A tyrosine stands among the helices of the Butyrivibrio FlgN protein, with leucines and isoleucines beside it and lysines and acidic residues farther out. This partly hydrophobic, partly charged surface was the target for a nanobody of 121 residues. Every structure and binding outcome described here was computed, and none was measured in an experiment.

The target sequence was: MSEAVNYLQVLSESLDKKIDILKQLEALTAAQKEIIDKGEFDEEAFNDNVDSKAALIDELEKLDTGFQILYDNIKNQIEGNKDRYKQEIAALQVKIKTITDLSLALQVAEQRNNVIVRNRFNSIRKDVYQAKKNREVASNYYKSMNNISSQSYFMDKKK

The starting nanobody was: QVQLVETGGGSVQAGDSLTLSCAASERPFSDGASGWYRQVPGKEREPVAALYFGDIIRNYADSVEGRFTISRDNAKNTMYLRMSSLKPEDTAVYYCAAGKFSVSITRYAYWGQGTQVTVSS

In silico complex, binder last:
Amino acid sequence: MSEAVNYLQVLSESLDKKIDILKQLEALTAAQKEIIDKGEFDEEAFNDNVDSKAALIDELEKLDTGFQILYDNIKNQIEGNKDRYKQEIAALQVKIKTITDLSLALQVAEQRNNVIVRNRFNSIRKDVYQAKKNREVASNYYKSMNNISSQSYFMDKKK
Amino acid sequence: QVQLVETGGGSVQAGDSLTLSCAASERPFSDGASGWYRQVPGKEREPVAALYFGDIIRNYADSVEGRFTISRDNAKNTMYLRMSSLKPEDTAVYYCAAGKFSVSITRYAYWGQGTQVTVSS
């Protein structure tokens, strides 16, 4: 009957939520690739995809903030008694490893899509100026995605 | 601003040991997750070892588990990667990273400039 065990259980359930969201983002990123690879650009499908991803990315940030709050509440109890919570910590370790693998795979896929979008919008810009809205939405999305995914997490290619 | 500086890279023979260091300015490593990543030219950067929730959770890539050890000296604000039984496959540029939150090294991470490790047969 430890307050720390309850916090660790909540943390574990929140990590399951993070895993689920990362899997949904992976699926949306694969769907995005299909949209941007088509010869005929479907603006509505792209904007819907971007909005769905943005909502999930916002939820990830809220979860990470919540994890920090939970950890801050119990860190001294656990750091002095790791053996006492060994099983709970081991369960978290497995989930964090899964999250790390999913996050890396997602960031790779997003970077590939970013290259395609850049090339696509250079072509669209030459065709018609009315594509300004589409360019702005795509640019803002990939700018936000780069901030969330961090170029520092993926090595800067100019190195 | 936060800066991370890696040292300790170099050329060694297969089977040798090497210890990498990462000193951080201005922000304690203990404020968030921290770890080591590596990149072979032409391939994607991959995680090697990381500390989450202080040092409660230590995760390693399968390819280095049992050979590499991550540690941290909070008094010196320095993170280490002790690499033993080095293999040619460990040849890469090694980067240290520090995350904003204790749970992950994903968003708003700070990165070092990298240090080369070369392992000859």

Residues are numbered sequentially along each chain, without an antibody numbering scheme. In the starting model, the binder's CDR2 lay against the target's Y71 and the stretch from I78 to T100. CDR3 met the target's D64, T65, F67 and Q68, and framework residues reached its K97, T100, V108 and C-terminal tail. Each mutant was made from, and compared with, the best design so far, called the incumbent.

Carrying S to Q at position 104, the predicted complex appeared as stable as the incumbent. This CDR3 serine had only grazed the target's K18 and D64, whereas the longer glutamine formed hydrogen bonds to its K18 and S103. The binder also moved, and its F53 and V103 lost contact with the target's I96 and D64, respectively. Gains and losses may have cancelled, and the starting design remained the incumbent.

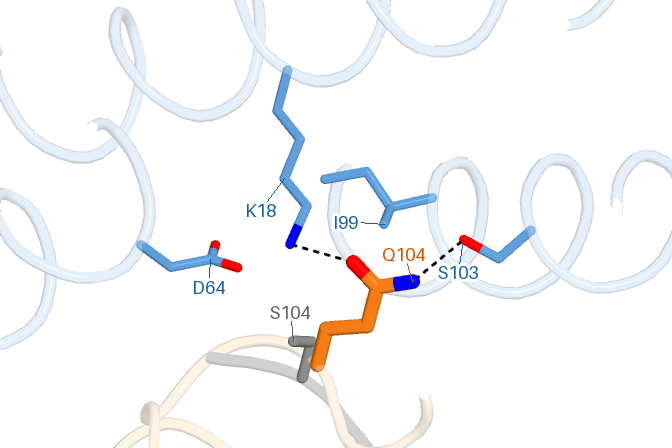
S to Q at position 104, with the old side chain in gray, the new one in orange and the target's K18, D64, I99 and S103 in blue. These views use one predicted model apiece and draw its polar contacts as dashes; the text goes by what most predictions agree on, which may be fewer bonds.

The changes V to F at position 103 and I to P at position 105 were together expected to leave binding as it was. Within CDR3, the larger F103 kept valine's contacts with the target's D64 and F67 and extended to Q68. Neither residue at position 105 touched the target consistently. In CDR2, the backbone of G54 lost its hydrogen bond to the target's Y71. The pair was not kept.

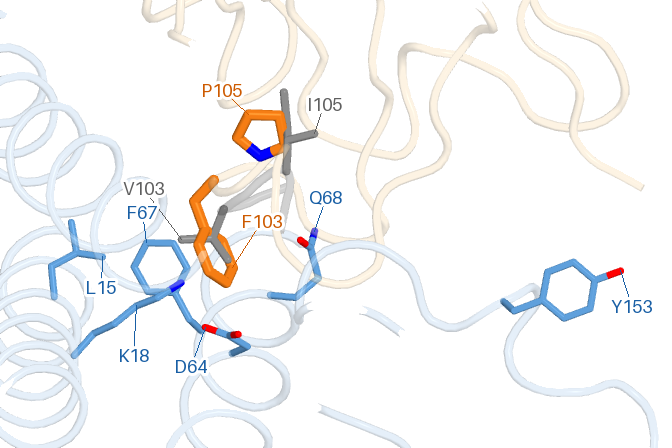
V to F at position 103 and I to P at position 105, with the target's K18, D64, F67 and Q68.

When introduced into this binder, F to Y at position 53 was predicted to impair binding severely. The CDR2 phenylalanine had nestled against the target's L11, Y71 and I96, and the mutant could not be placed on the target reliably. Tyrosine adds only a hydroxyl, but that group needs both room and a hydrogen-bonding partner, which this largely nonpolar recess probably could not supply.

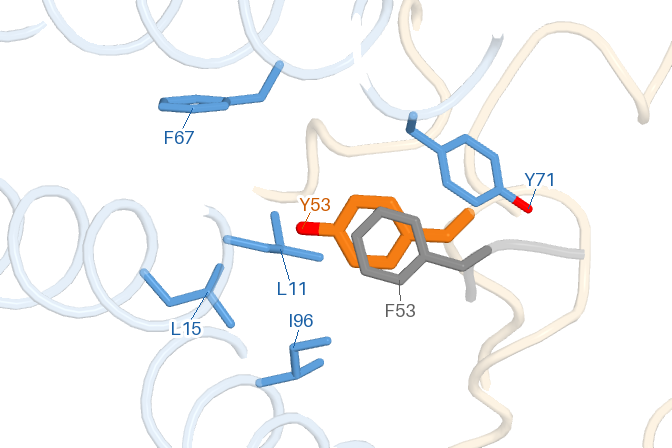
F to Y at position 53, with the target's L11, L15, F67, Y71 and I96.

With S to D at position 102 and T to S at position 106, the modelled complex seemed about as stable as the incumbent. In CDR3, S102 had hydrogen-bonded to the target's Q68 and touched Y71. As the binder repositioned, the aspartate instead formed a salt bridge with the target's K18, but came close to the similarly charged D64. Position 106 gave up the target's S103 for glancing contacts. Attraction and repulsion may have balanced, and neither change was retained.

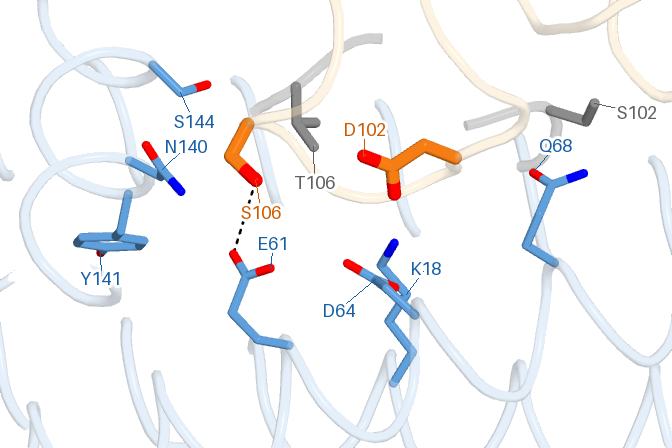
S to D at position 102 and T to S at position 106, with the target's K18, E61, D64 and Q68.

The changes Y to L at position 52 and D to N at position 55 were expected to weaken binding. In CDR2, Y52 had rested on the target's I96 and hydrogen-bonded to T100, while D55 had formed a salt bridge with the target's K82. Leucine lacks the hydroxyl and asparagine the charge. No dependable bound structure emerged, and the loss could not be assigned to either change alone.

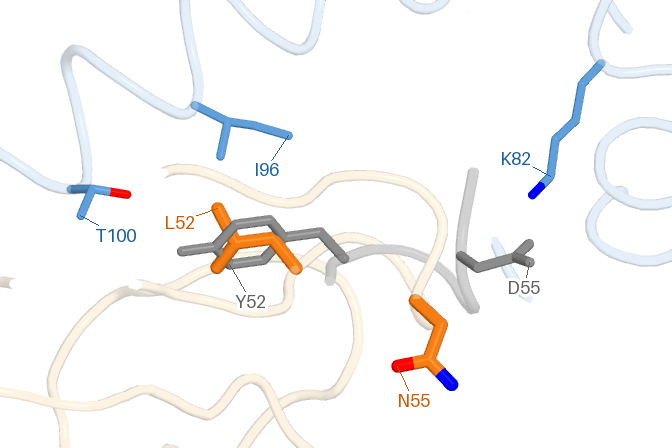
Y to L at position 52 and D to N at position 55, with the target's K82, I96 and T100.

Introduced alone, D to E at position 55 had no clear effect on predicted binding. The longer acid no longer made the salt bridge with the target's K82, although a hydrogen bond involving backbone linked the two residues. That particular ion pair therefore seemed dispensable, and the incumbent stood.

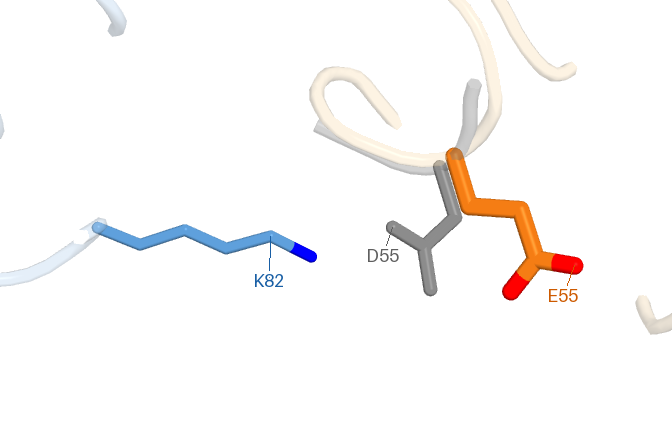
D to E at position 55, with the target's K82.

Carrying S to G at position 102, the computed complex appeared less stable than the incumbent. Glycine removed the side chain that had bonded to the target's Q68, and the binder's placement became uncertain. Aspartate had been tolerated here in a double mutant, where it found another partner. Glycine offers no such substitute and may also have loosened the loop.

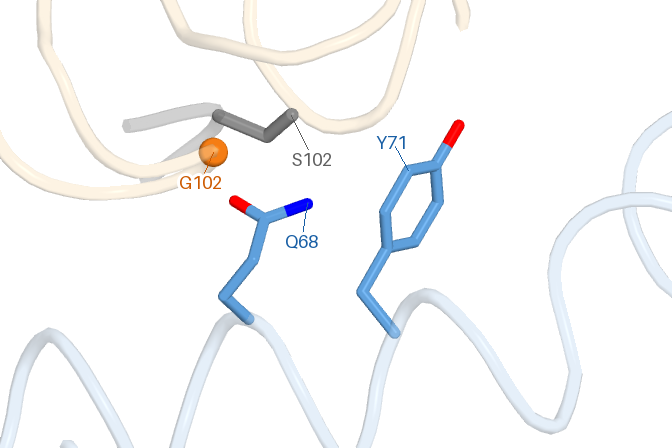
S to G at position 102, with the target's Q68 and Y71.

The change N to G at position 59 was expected to weaken binding greatly. This CDR2 asparagine had lain against the target's Q93, hydrogen-bonding to both its side chain and its backbone. An amide can donate and accept at once, which suits a glutamine partner. Without it the model found no convincing docked arrangement, suggesting that N59 anchored this end of the loop.

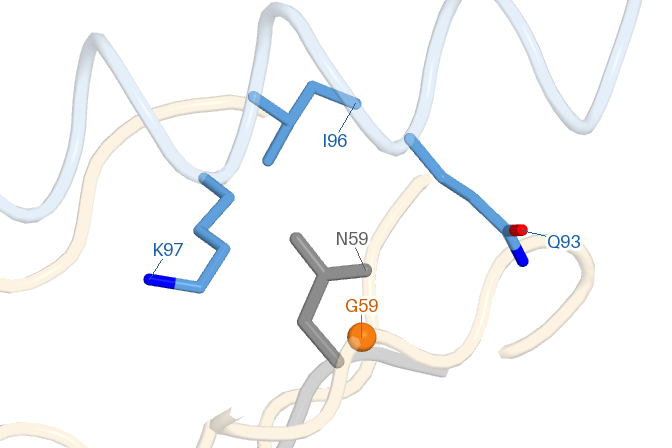
N to G at position 59, with the target's Q93, I96 and K97.

In this binder, I to V at position 56 made little difference to predicted binding. The CDR2 isoleucine had touched the target's Y71, I78, E79, K82 and I89, and the shorter valine kept I78, E79 and I89. The binder's neighboring I57 exchanged the target's I96 for I89. The loop apparently accommodated the smaller residue, but the mutant was not adopted.

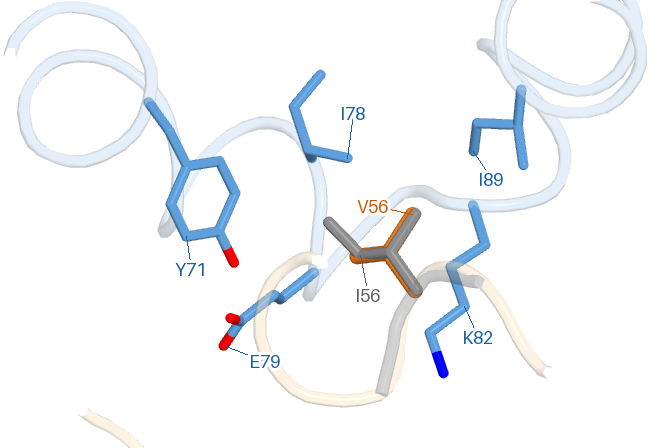
I to V at position 56, with the target's Y71, I78, E79, K82 and I89.

With I to V at position 56 and V to F at position 103, the predicted complex appeared more stable than the incumbent. V56 lay against the target's E79, K82 and I89, and F103 again added Q68 to its contacts with the target's D64 and F67. The backbones at binder positions 53 and 54 lost their hydrogen bonds to the target's Y71. Since V56 alone had been neutral, the ring's broader coverage probably helped. F103 had brought no gain alongside P105, however, so its value may have depended on the other changes present. This mutant became the incumbent, and both changes were carried forward.

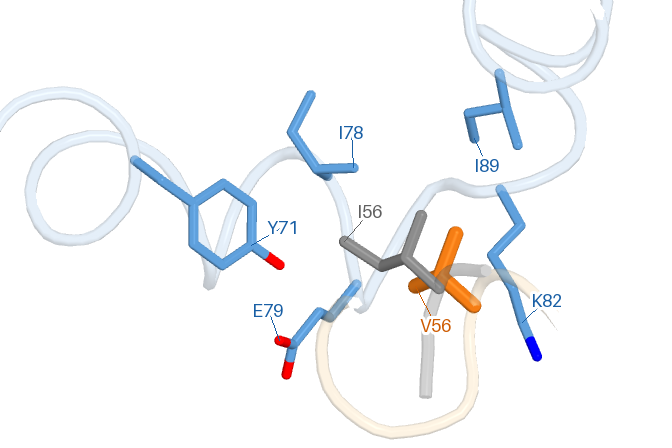
I to V at position 56, with the target's Y71, I78, E79, K82 and I89.

The change I to N at position 105 was expected to weaken binding. Isoleucine had made no lasting contact, whereas asparagine touched and hydrogen-bonded to the target's T100. The binder settled differently, and its R107 gained a salt bridge with the target's E61. These added contacts did not explain the poorer outcome, and the change was dropped.

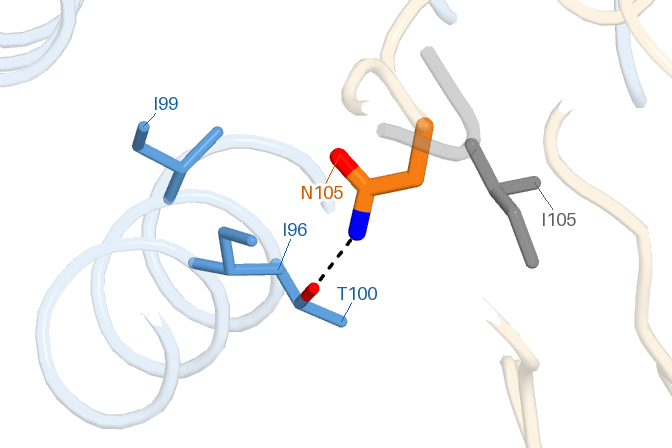
I to N at position 105, with the target's I96, I99 and T100.

When introduced together, F to L at position 53 and T to V at position 106 impaired predicted binding. Leucine kept the target's F67 and Y71, regaining a backbone hydrogen bond to the latter, but lost L11 and I96. T106 had brushed the target's K18, and valine found no stable partner. As the binder moved, framework contacts with the target's T100 and V108 disappeared, along with the bond from the S102 backbone to the target's Q68. The binder's R58 also approached the target's positively charged K82. The incumbent was unchanged.

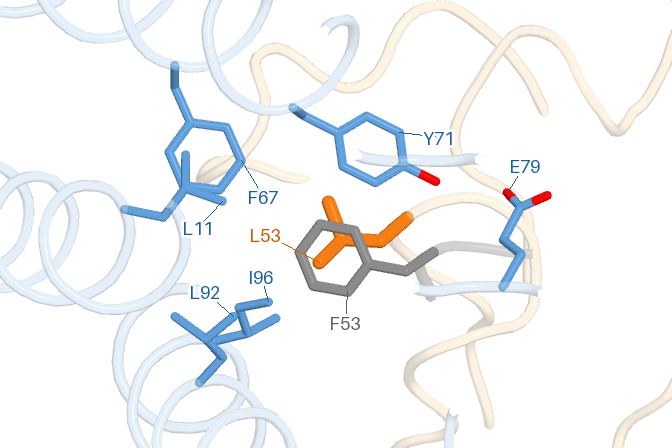
F to L at position 53, with the target's L11, F67, Y71, L92 and I96.

Carrying only F to L at position 53, the modelled complex appeared more stable than the incumbent. Where phenylalanine had touched the target's L11, F67, Y71 and I96, leucine touched just Y71, so added contact could not account for the gain. A smaller nonpolar group may have fitted more easily, consistent with the poor result for the larger, more polar tyrosine. The comparison also implicated V106 in the preceding loss, as it was the only difference between the two mutants. L53 joined the incumbent.

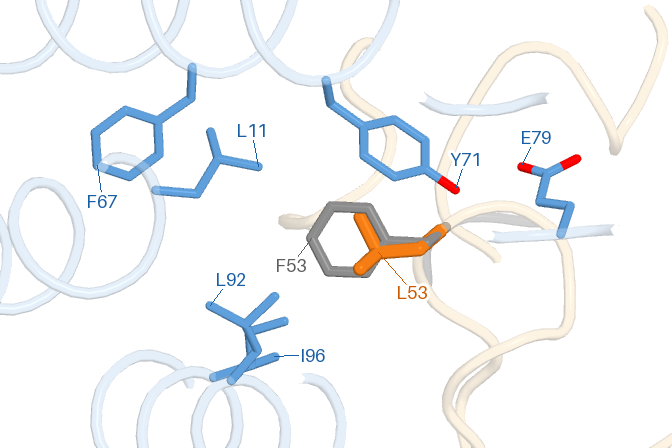
F to L at position 53, with the target's L11, F67, Y71, L92 and I96.

The change Y to M at position 52 was expected to weaken binding sharply. Methionine still reached the target's I96, but the hydrogen bond to T100 was gone and the binder shifted. Taken with the earlier mutant containing L52, this suggested that hydrophobic bulk alone was insufficient and that the rigid ring and its hydroxyl helped to position the binder.

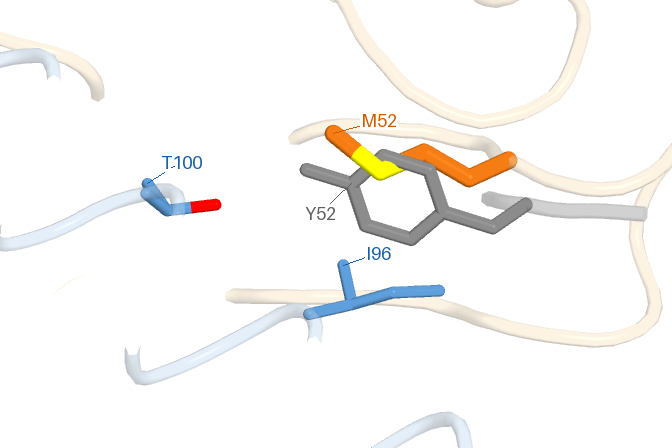
Y to M at position 52, with the target's I96 and T100.

Introduced as a pair, D to Y at position 55 and F to H at position 101 lowered the predicted affinity. Tyrosine replaced the salt bridge to the target's K82 with faint contacts at E79 and K82. In CDR3, F101 had spanned the target's D64, T65 and Q68, whereas histidine reached only D64. Either loss could have contributed, and both changes were discarded.

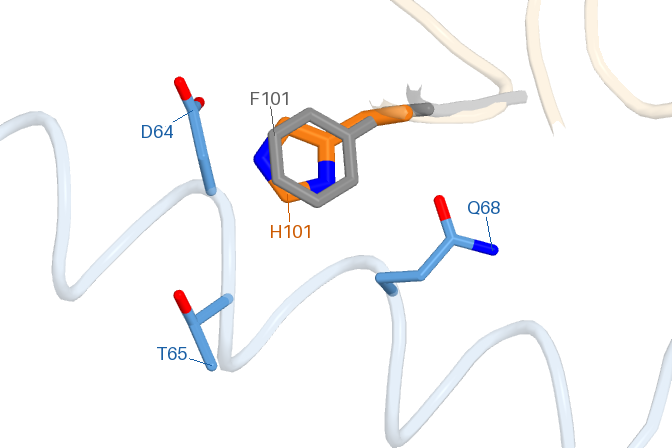
F to H at position 101, with the target's D64, T65 and Q68.

With F to H at position 101 alone, the computed complex appeared far less stable than the incumbent. Histidine touched the target's D64 and Q68 but lost T65, and the binder moved so that its framework E44 slid from the target's V108 to Q111. The smaller, more polar ring probably covered this helix less well. This change was enough to explain the preceding loss, so there was no evidence that Y55 itself was harmful.

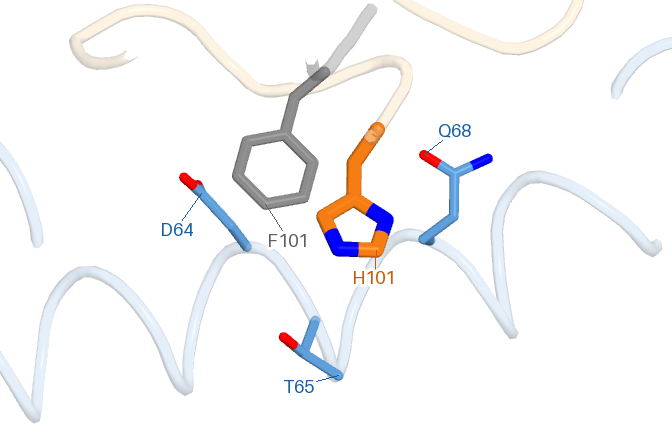
F to H at position 101, with the target's D64, T65 and Q68.

The change I to L at position 57 was expected to weaken binding drastically. This CDR2 isoleucine had fitted against the target's I89, L92 and Q93, and the mutant gave no trustworthy complex. The two residues are equal in size and similarly hydrophobic, so the likely cause was shape. Isoleucine branches next to the backbone and leucine one carbon farther out.

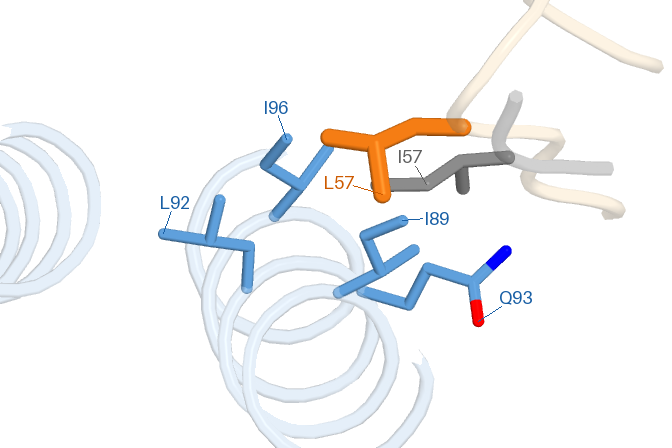
I to L at position 57, with the target's I89, L92, Q93 and I96.

When introduced into this binder, which now carried L53, V56 and F103, S to Q at position 104 improved predicted binding. Serine had scarcely reached the target's K18, whereas glutamine hydrogen-bonded to it. The same change had been neutral in the starting design, where it displaced the binder and cost other contacts. Here the bond came without such rearrangement, which may explain the benefit, and the change was kept.

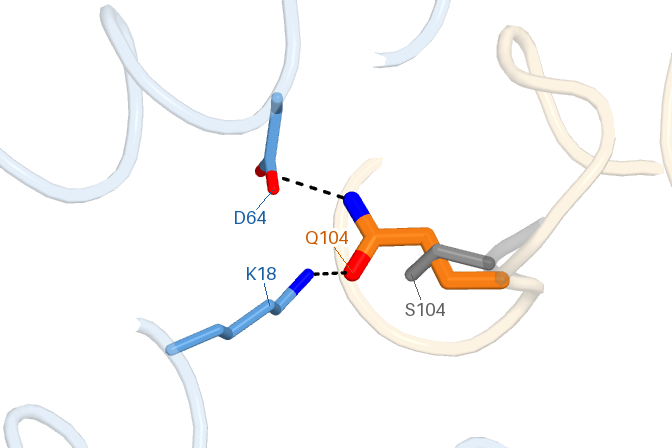
S to Q at position 104, with the target's K18 and D64.

That mutant was the best design overall, combining L53, V56, F103 and Q104. Its predicted binding was far better than that of the starting nanobody, and its interface was modelled with confidence.

The final sequence was: QVQLVETGGGSVQAGDSLTLSCAASERPFSDGASGWYRQVPGKEREPVAALYLGDVIRNYADSVEGRFTISRDNAKNTMYLRMSSLKPEDTAVYYCAAGKFSFQITRYAYWGQGTQVTVSS

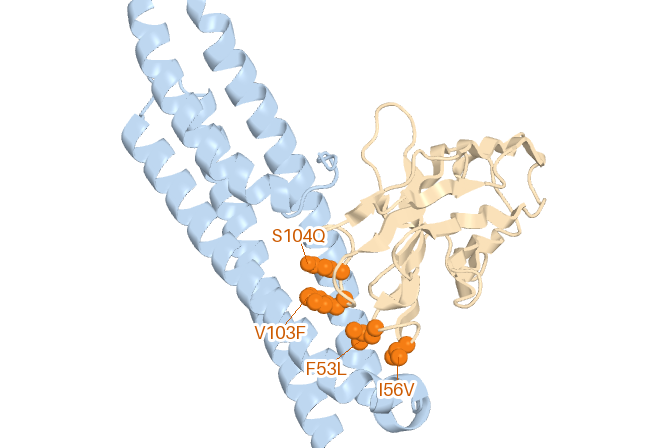
The whole final complex, with the target in pale blue, the binder in pale orange and the side chains that differ from the start as orange spheres.

In CDR2, the predictions favored tyrosine at position 52 to span the target's I96 and T100, isoleucine at 57 against its I89 and L92, and asparagine at 59 to bond with its Q93. They preferred a compact nonpolar leucine at 53 beside the target's Y71, and accepted valine at 56 and either acid at 55. In CDR3, they favored phenylalanine at 101 and, together with V56, at 103, covering the target's helix from D64 to Q68. A small polar residue suited position 102, and glutamine at 104 helped by reaching the target's K18 once the other changes were present. The binder's framework completed the modelled interface at the target's K97, T100, L104, V108 and F154.

The predictions disfavored methionine at 52, tyrosine at 53, leucine at 57, glycine at 59 or 102, histidine at 101, asparagine at 105 and, at least alongside L53, valine at 106. On this surface they favored side chains that fitted closely and preserved the binder's existing anchors, and an extra contact was no guarantee of stronger predicted binding.